The target is a bacterial thioredoxin, and the binder is a nanobody, numbered sequentially along its chain. All structures and outcomes are computational predictions assessed at the interface, not measurements.

Target sequence: MVQVVSQENFADSIASGLVLIDFFAEWCGPCKMLTPVLEALAAELPHVTILKVDIDSSPRPAEQYSVSSIPTLILFKDGKEVERSVGLKDKDSLIKLISKHQ

Starting design: QVQLVESGGGLVQAGGSLRLSCAASGRTFNIVKMGWFRQAPGKERDIVAAIQWSDGSIYYADSVKGRFTISRDNAKNTVYLQMNSLKPEDTAVYYCNALEDHGSGGAQTFSWGQGTQVTVSS

Predicted structure:
């Protein structure tokens, strides 16, 4: 189950390791379509932490990283943004993107 | 680029009423939802109310239920917030927010207005 992180916990959540953050909102159709893709990805790549940020309840991280479209995926390595993907993507595309930084 | 312009803020005594308006202007696409958020001094920005454009479904934060009413005018791409029985804790900058679907690409774009100050004196 991909967990939603709060605004207070965001900085700690991305601080170390390989972390994929999904910026989403309720009532966002493409965001809902991405959820099962992320669940499958989490099961296949246990070394990658996959988390979600609700832009309505946690607007500061989206502002900090200049997110204005959803869903947006940002891959962090040890707290630094290393990749960004905007829009609905399939599992194989995300695996290729993540594998560049393993 | 959609522009969101809020109006209707001001100073009012506790128990009073204000009506906020937010008009979406410029090039607009398919609006998915519009809503109101507020940020009190020293606090995080919180959702107040939202309305889904397709079916008119409405969300209210518990703190404003029964006192605030969100409504819309589809022809003008405008959302309203009627605020009754105002309390000092309602003091905040109120922001309009819109989510739009631009078609292909599997993404939706969200925008914020500049905000309008509401001050409720005790």
């Amino acid at each position: 189950m991909v967990q939603v992180v709060s605004q207070e916990n965001f900085a700690d959540s991305i601080a170390s390791g390989l972390v994929l953050i999904d910026f989403f909102a309720e009532w966002c159709g493409p965001c809902k379509m991405l959820t099962p893709v992320l669940e499958a990805l989490a099961a296949e790549l246990p070394h990658v932490t996959i988390l979600k940020v609700d832009i309505d309840s946690s607007p500061r991280p989206a502002e900090q990283y200049s997110v204005s479209s959803i869903p947006t995926l940002i891959l962090f390595k040890d707290g630094k943004e290393v990749e960004r993907s905007v829009g609905l993507k399939d599992k194989d595309s995300l695996i290729k993107l993540i594998s560049k930084h393993q | 680029q959609v522009q969101l312009v809020e109006s209707g803020g001001g100073l009012v005594q506790a128990g009073g009423s204000l009506r906020l308006s937010c008009a979406a202007s410029g090039r607009t696409f398919n609006i998915v939802k519009m809503g109101w958020f507020r940020q009190a001094p020293g606090k995080e920005r919180d959702i107040v109310a939202a309305i889904q454009w397709s079916d008119g479904s409405i969300y209210y934060a518990d703190s404003v239920k029964g006192r605030f009413t969100i409504s819309r005018d589809n022809a003008k791409n405008t959302v309203y917030l009627q605020m009754n029985s105002l309390k000092p804790e309602d003091t905040a900058v109120y922001y309009c927010n819109a989510l739009e679907d631009h078609g292909s690409g599997g993404a939706q774009t969200f925008s914020w207005g500049q905000g309008t100050q509401v001050t409720v004196s005790s």

Initially, binder Lys33, Ala50, Gln52 and Tyr59 gather around target Trp27, and Lys33 forms a salt bridge with target Asp56. The CDR3 backbone hydrogen-bonds to target Ser68, Ile70 and Leu88, while framework Glu44 pairs with target Arg60. Each step modifies the reference, the best design so far.

## Step 1: CDR1 and CDR3

The binder with K33R+L99W+Q108L+F110A is predicted to outbind the starting design and becomes the reference. Arg33 preserves the lysine's contacts. Where Leu99 reached only target Ile70, Trp99 also covers Trp27, Ile55, Ser68 and Ser69, plausibly taking over surface vacated by binder Phe110. Leu108 adds nonpolar contact with target Trp27, and binder Thr109 gains a hydrogen bond to target Ser69. No single replacement can be credited.

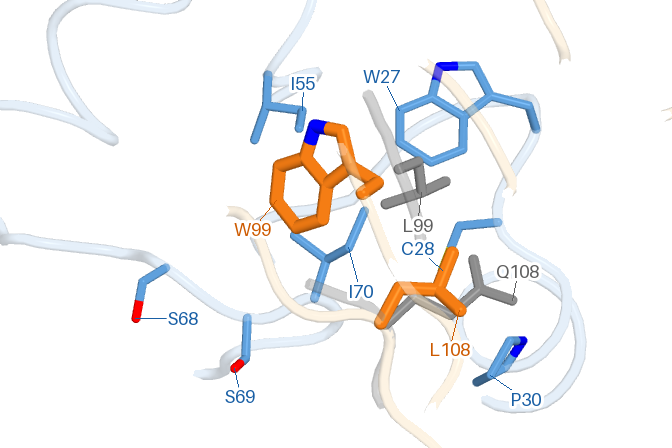
Q108L and L99W near target Trp27, Cys28, Ile55 and Ile70, with old side chains gray, new ones orange and target residues blue. Each close-up shows one of several predicted models, with close polar atoms joined by dashes; only those that persist from model to model count as bonds in the text.

## Step 2: CDR3

G105R+G106L — predicted call: no difference. Arg105 only grazes target Pro30. Leu106 keeps the glycine's backbone bond to target Leu88 and adds side-chain contact there, without evident benefit. The reference stands.

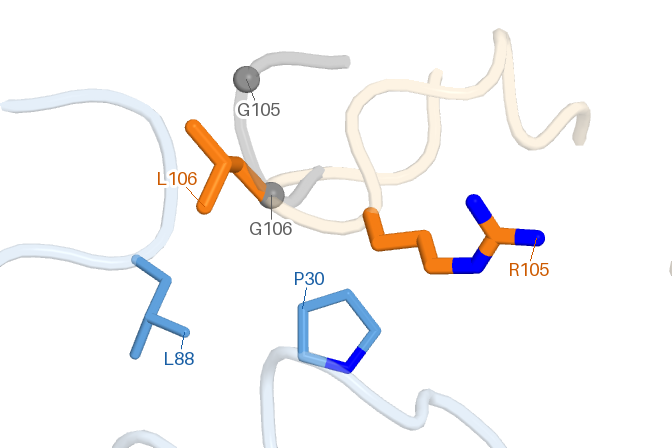
G106L and G105R with target Pro30 and Leu88.

## Step 3: CDR3

Compared with the reference, the binder carrying E100S+H102N shows a predicted gain in affinity, and both replacements are kept. Neither position contacts the target steadily, before or after. Framework Asp46 gains a salt bridge with target Arg60, so the effect may be indirect.

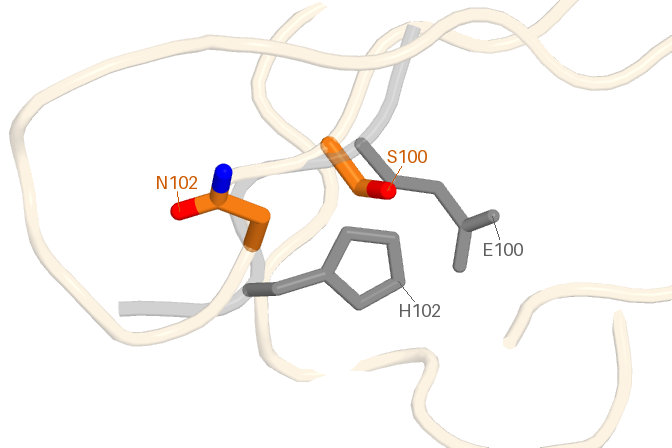
E100S and H102N, with no target residue close enough to be drawn.

## Step 4: CDR1 and CDR3

Consider R33M+G106F. The pair is predicted to hurt binding severely and is dropped. No reliable binding arrangement emerges. Methionine cannot reproduce the salt bridge from Arg33 to target Asp56, a plausible cause, although the bulk of Phe106 may contribute.

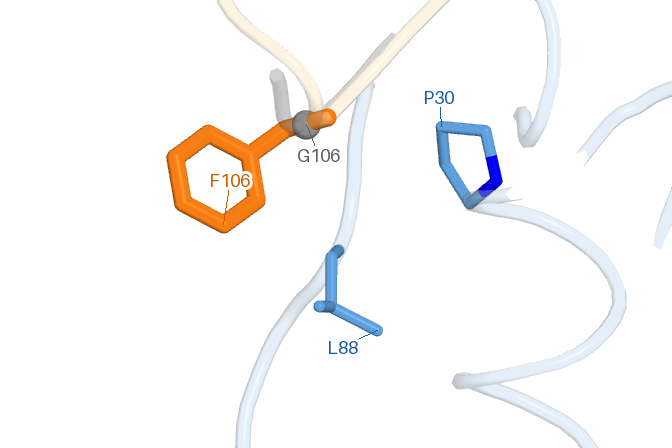
G106F with target Pro30 and Leu88.

## Step 5: CDR2 and CDR3

The binder with Q52L+G106T is expected to outbind the reference and replaces it. The contacts are unchanged: binder position 52 lies against target Trp27, and 106 bonds to the backbone of target Leu88. Leucine may suit the indole ring better than glutamine, and threonine may stiffen the loop, but neither effect is isolated.

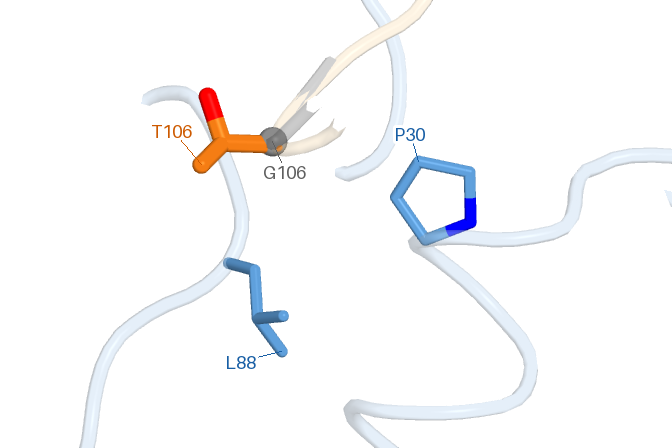
G106T with target Pro30 and Leu88.

## Step 6: CDR2 and CDR3

L52I+T109F — computed call: no difference. Ile52 keeps the leucine's contact with target Trp27. Phe109 trades a hydrogen bond to target Ser69 for packing against Ser69 and Val86, perhaps an even exchange. The reference is retained.

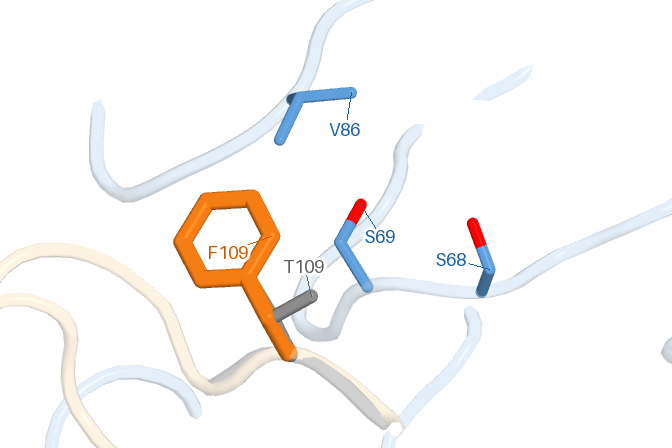
T109F with target Ser68, Ser69 and Val86.

## Step 7: CDR2 and CDR3

Relative to the reference, the binder carrying L52K+L108F shows a large predicted loss of affinity and is discarded. Lys52 leaves target Trp27 to form salt bridges with Glu26 and Asp56. Phe108 retains the leucine's contacts, but binder Thr109 loses its bond to target Ser69, and framework contacts with target Arg60 thin out. The new charge pairs apparently do not compensate.

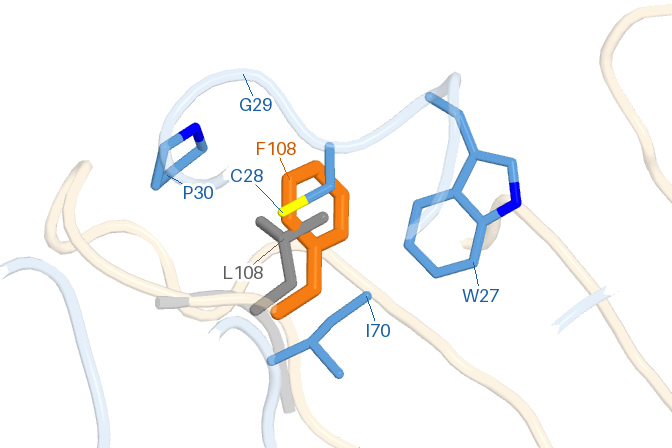
L108F with target Trp27, Cys28, Pro30 and Ile70.

## Step 8: CDR3

Next is T109L+A110T. It is predicted to weaken binding greatly and is not kept. The binder shifts: Leu109 takes over the backbone bond to target Ser68 from position 110, and Thr110 has no steady contact. The hydrogen bonds to target Ser69 and Leu88 disappear, suggesting that the loop has slipped out of register.

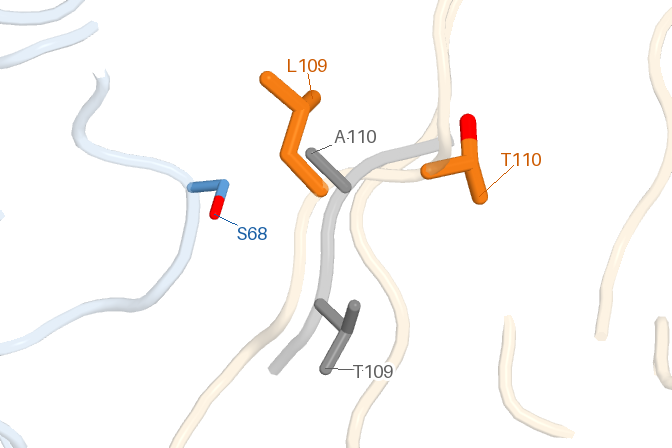
T109L and A110T near target Ser68, with the old binder laid onto the new pose.

## Step 9: CDR3

The binder with A107E+L108S is predicted to underperform the reference, which stays. Glu107, like the alanine, only brushes the target. Ser108 keeps the backbone bond to target Ile70 but loses the leucine's packing against Trp27, Cys28 and Pro30, probably being too small and polar for this patch.

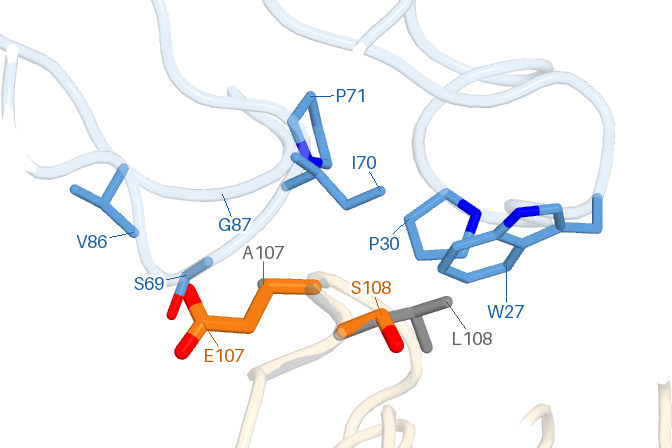
L108S and A107E with target Trp27, Pro30, Ile70 and Gly87.

## Step 10: CDR1 and CDR3

R33L+G105D+L108K+T109W — predicted call: far worse. The variant finds no dependable pose and is dropped. It removes the charge that pairs with target Asp56, puts lysine where leucine met a nonpolar patch, and replaces the threonine bonded to target Ser69. These possible causes cannot be separated.

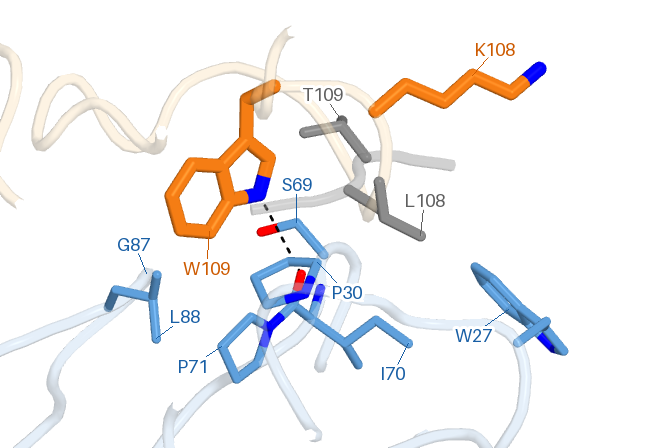
L108K and T109W with target Trp27, Pro30, Ser69 and Ile70.

## Step 11: CDR2 and CDR3

Against the reference, the binder carrying L52I+W99L+T106I+T109D shows a large computed loss of affinity and is set aside. Ile52, Ile106 and Asp109 preserve their predecessors' contacts. Leu99, however, touches only target Trp27, giving up Ile55, Ser68, Ser69 and Ile70. Losing the broad tryptophan ring is a likely cause, though binder Arg45 and Asp46 also lose their bonds to target Arg60.

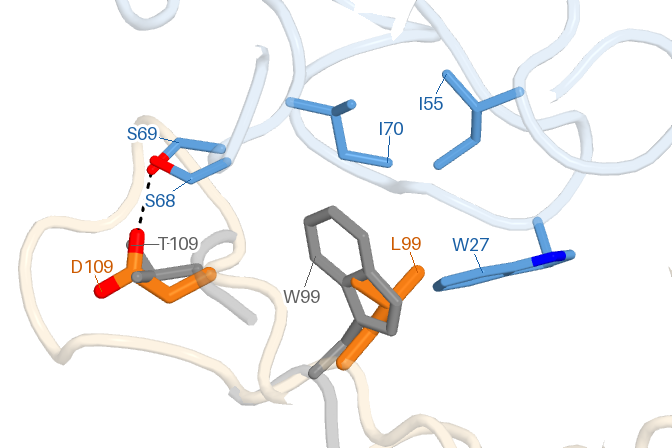
W99L and T109D with target Trp27, Ile55, Ser68, Ser69 and Ile70.

## Step 12: CDR1 and CDR3

Consider R33G+G105I. It is expected to hurt binding badly and is not adopted. The complex cannot be modelled with confidence. Gly33 has no side chain to meet target Trp27 or Asp56. Position 105 accepted arginine in step 2, which points toward position 33 without clearing the isoleucine.

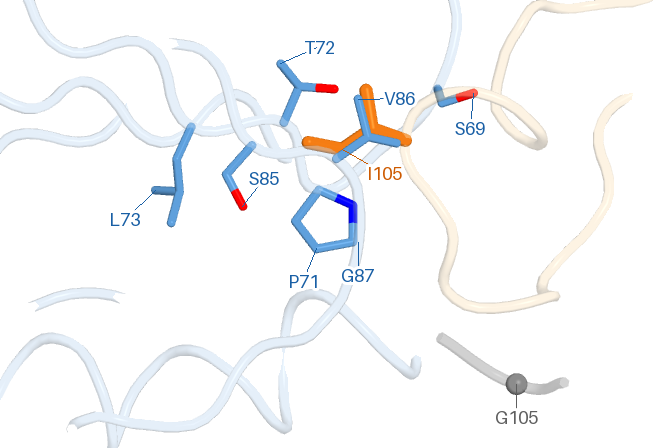
G105I near target Pro71, Val86 and Gly87, with the variant laid onto the earlier design's pose.

## Step 13: All three CDRs

The binder with R33K+L52I+L108R+T109P is predicted to underperform the reference by a wide margin and is discarded. No convincing pose forms. Lys33 and Ile52 each appeared in earlier docked designs, so suspicion falls on Arg108, a charge at the nonpolar patch, and Pro109, which restricts the backbone and lacks threonine's hydroxyl.

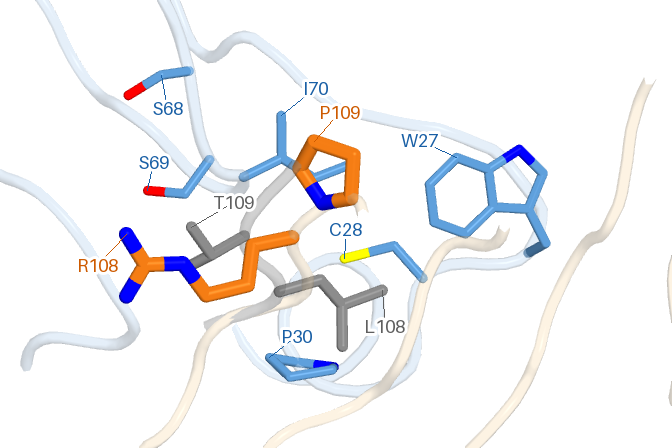
L108R and T109P with target Trp27, Cys28, Pro30 and Ser69.

## Step 14: CDR1 and CDR3

R33K+L108Q — modelled call: worse. Both restore starting residues, and neither is kept. Lys33 maintains the arginine's contacts with target Trp27 and Asp56. Gln108 still meets target Cys28 and Pro30 but loses Trp27, the more visible explanation.

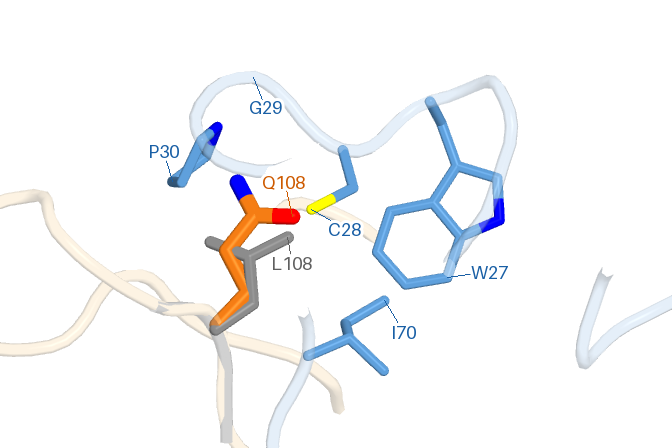
L108Q with target Trp27, Cys28, Pro30 and Ile70.

## Step 15: CDR2 and CDR3

In comparison to the reference, the binder carrying L52Q+L108Q shows a predicted loss of affinity, so both leucines stay. Gln52 only skims target Trp27, and Gln108 again loses it, suggesting that this ring prefers nonpolar neighbors. Binder Arg45 and Asp46 also release target Arg60.

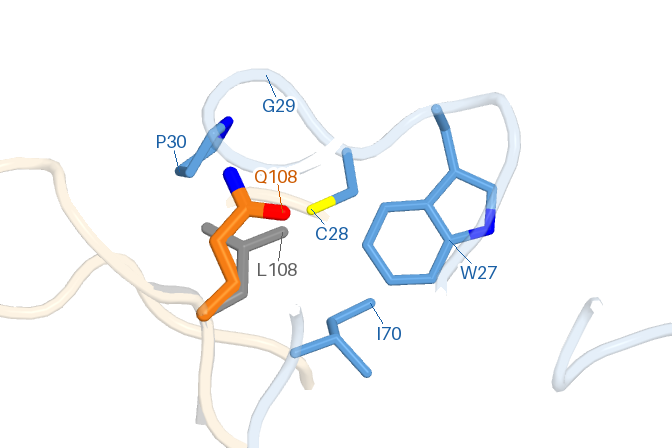
L108Q beside target Trp27, Cys28, Gly29 and Pro30.

## Step 16: CDR1 and CDR3

Take R33E+A107Y. The pair is predicted to impair binding greatly and is dropped. Glu33 still touches target Trp27 but sets a negative charge beside Asp56, probably turning attraction into repulsion. Tyr107 packs against target Ser69, Val86 and Gly87, where alanine made at most glancing contact, while binder Thr109 loses its bond to Ser69.

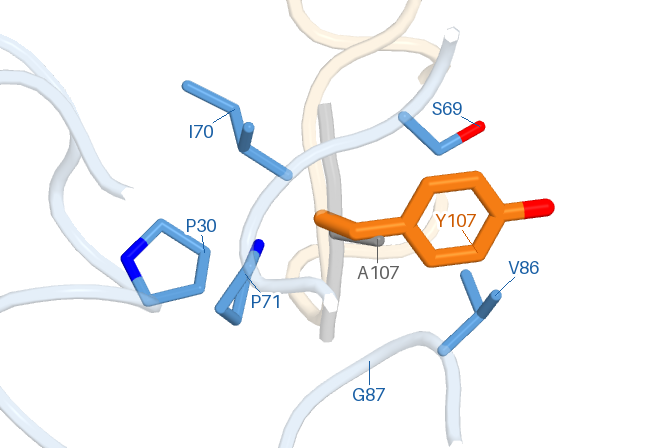
A107Y with target Ser69, Val86 and Gly87.

## The final design and what the target favors

The best design is that of step 5, carrying K33R+Q52L+L99W+E100S+H102N+G106T+Q108L+F110A. It is predicted to bind far better than the start, with a confidently modelled interface.

Final design: QVQLVESGGGLVQAGGSLRLSCAASGRTFNIVRMGWFRQAPGKERDIVAAILWSDGSIYYADSVKGRFTISRDNAKNTVYLQMNSLKPEDTAVYYCNAWSDNGSGTALTASWGQGTQVTVSS

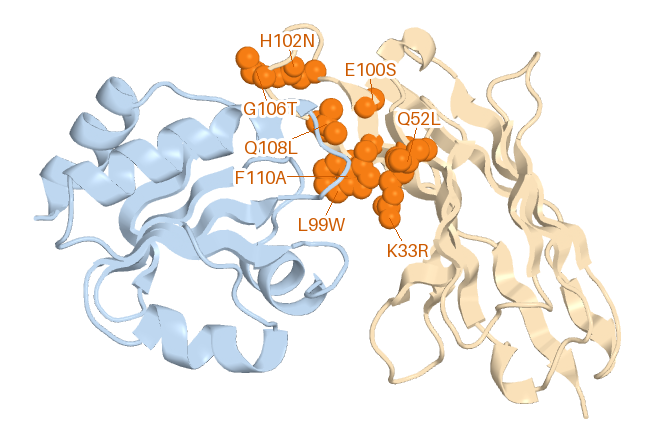
The whole final complex, with the target pale blue, the binder pale orange and side chains that differ from the start as orange spheres.

Because replacements were always combined, preferences at single positions are inferences. The predictions favor enclosing target Trp27 with binder positions 33, 52, 99 and 108. Position 33 calls for a long, positive side chain that also reaches target Asp56, as arginine does. Position 52 suits leucine or isoleucine, 99 a tryptophan spanning to target Ile55 and Ile70, and 108 a leucine against target Cys28 and Pro30.

They also favor keeping the backbone bonds from binder Thr106, Leu108 and Ala110 to target Leu88, Ile70 and Ser68, respectively, and the hold of framework Glu44, Arg45 and Asp46 on target Arg60. Binder position 109 accommodates threonine or phenylalanine.

The predictions argue against neutral or acidic residues at binder position 33, lysine at 52, shrinking 99, polar or charged residues at 108, and changes at 109 and 110 that displace the loop. Extra contacts from positions 105 to 107 bring no clear predicted gain.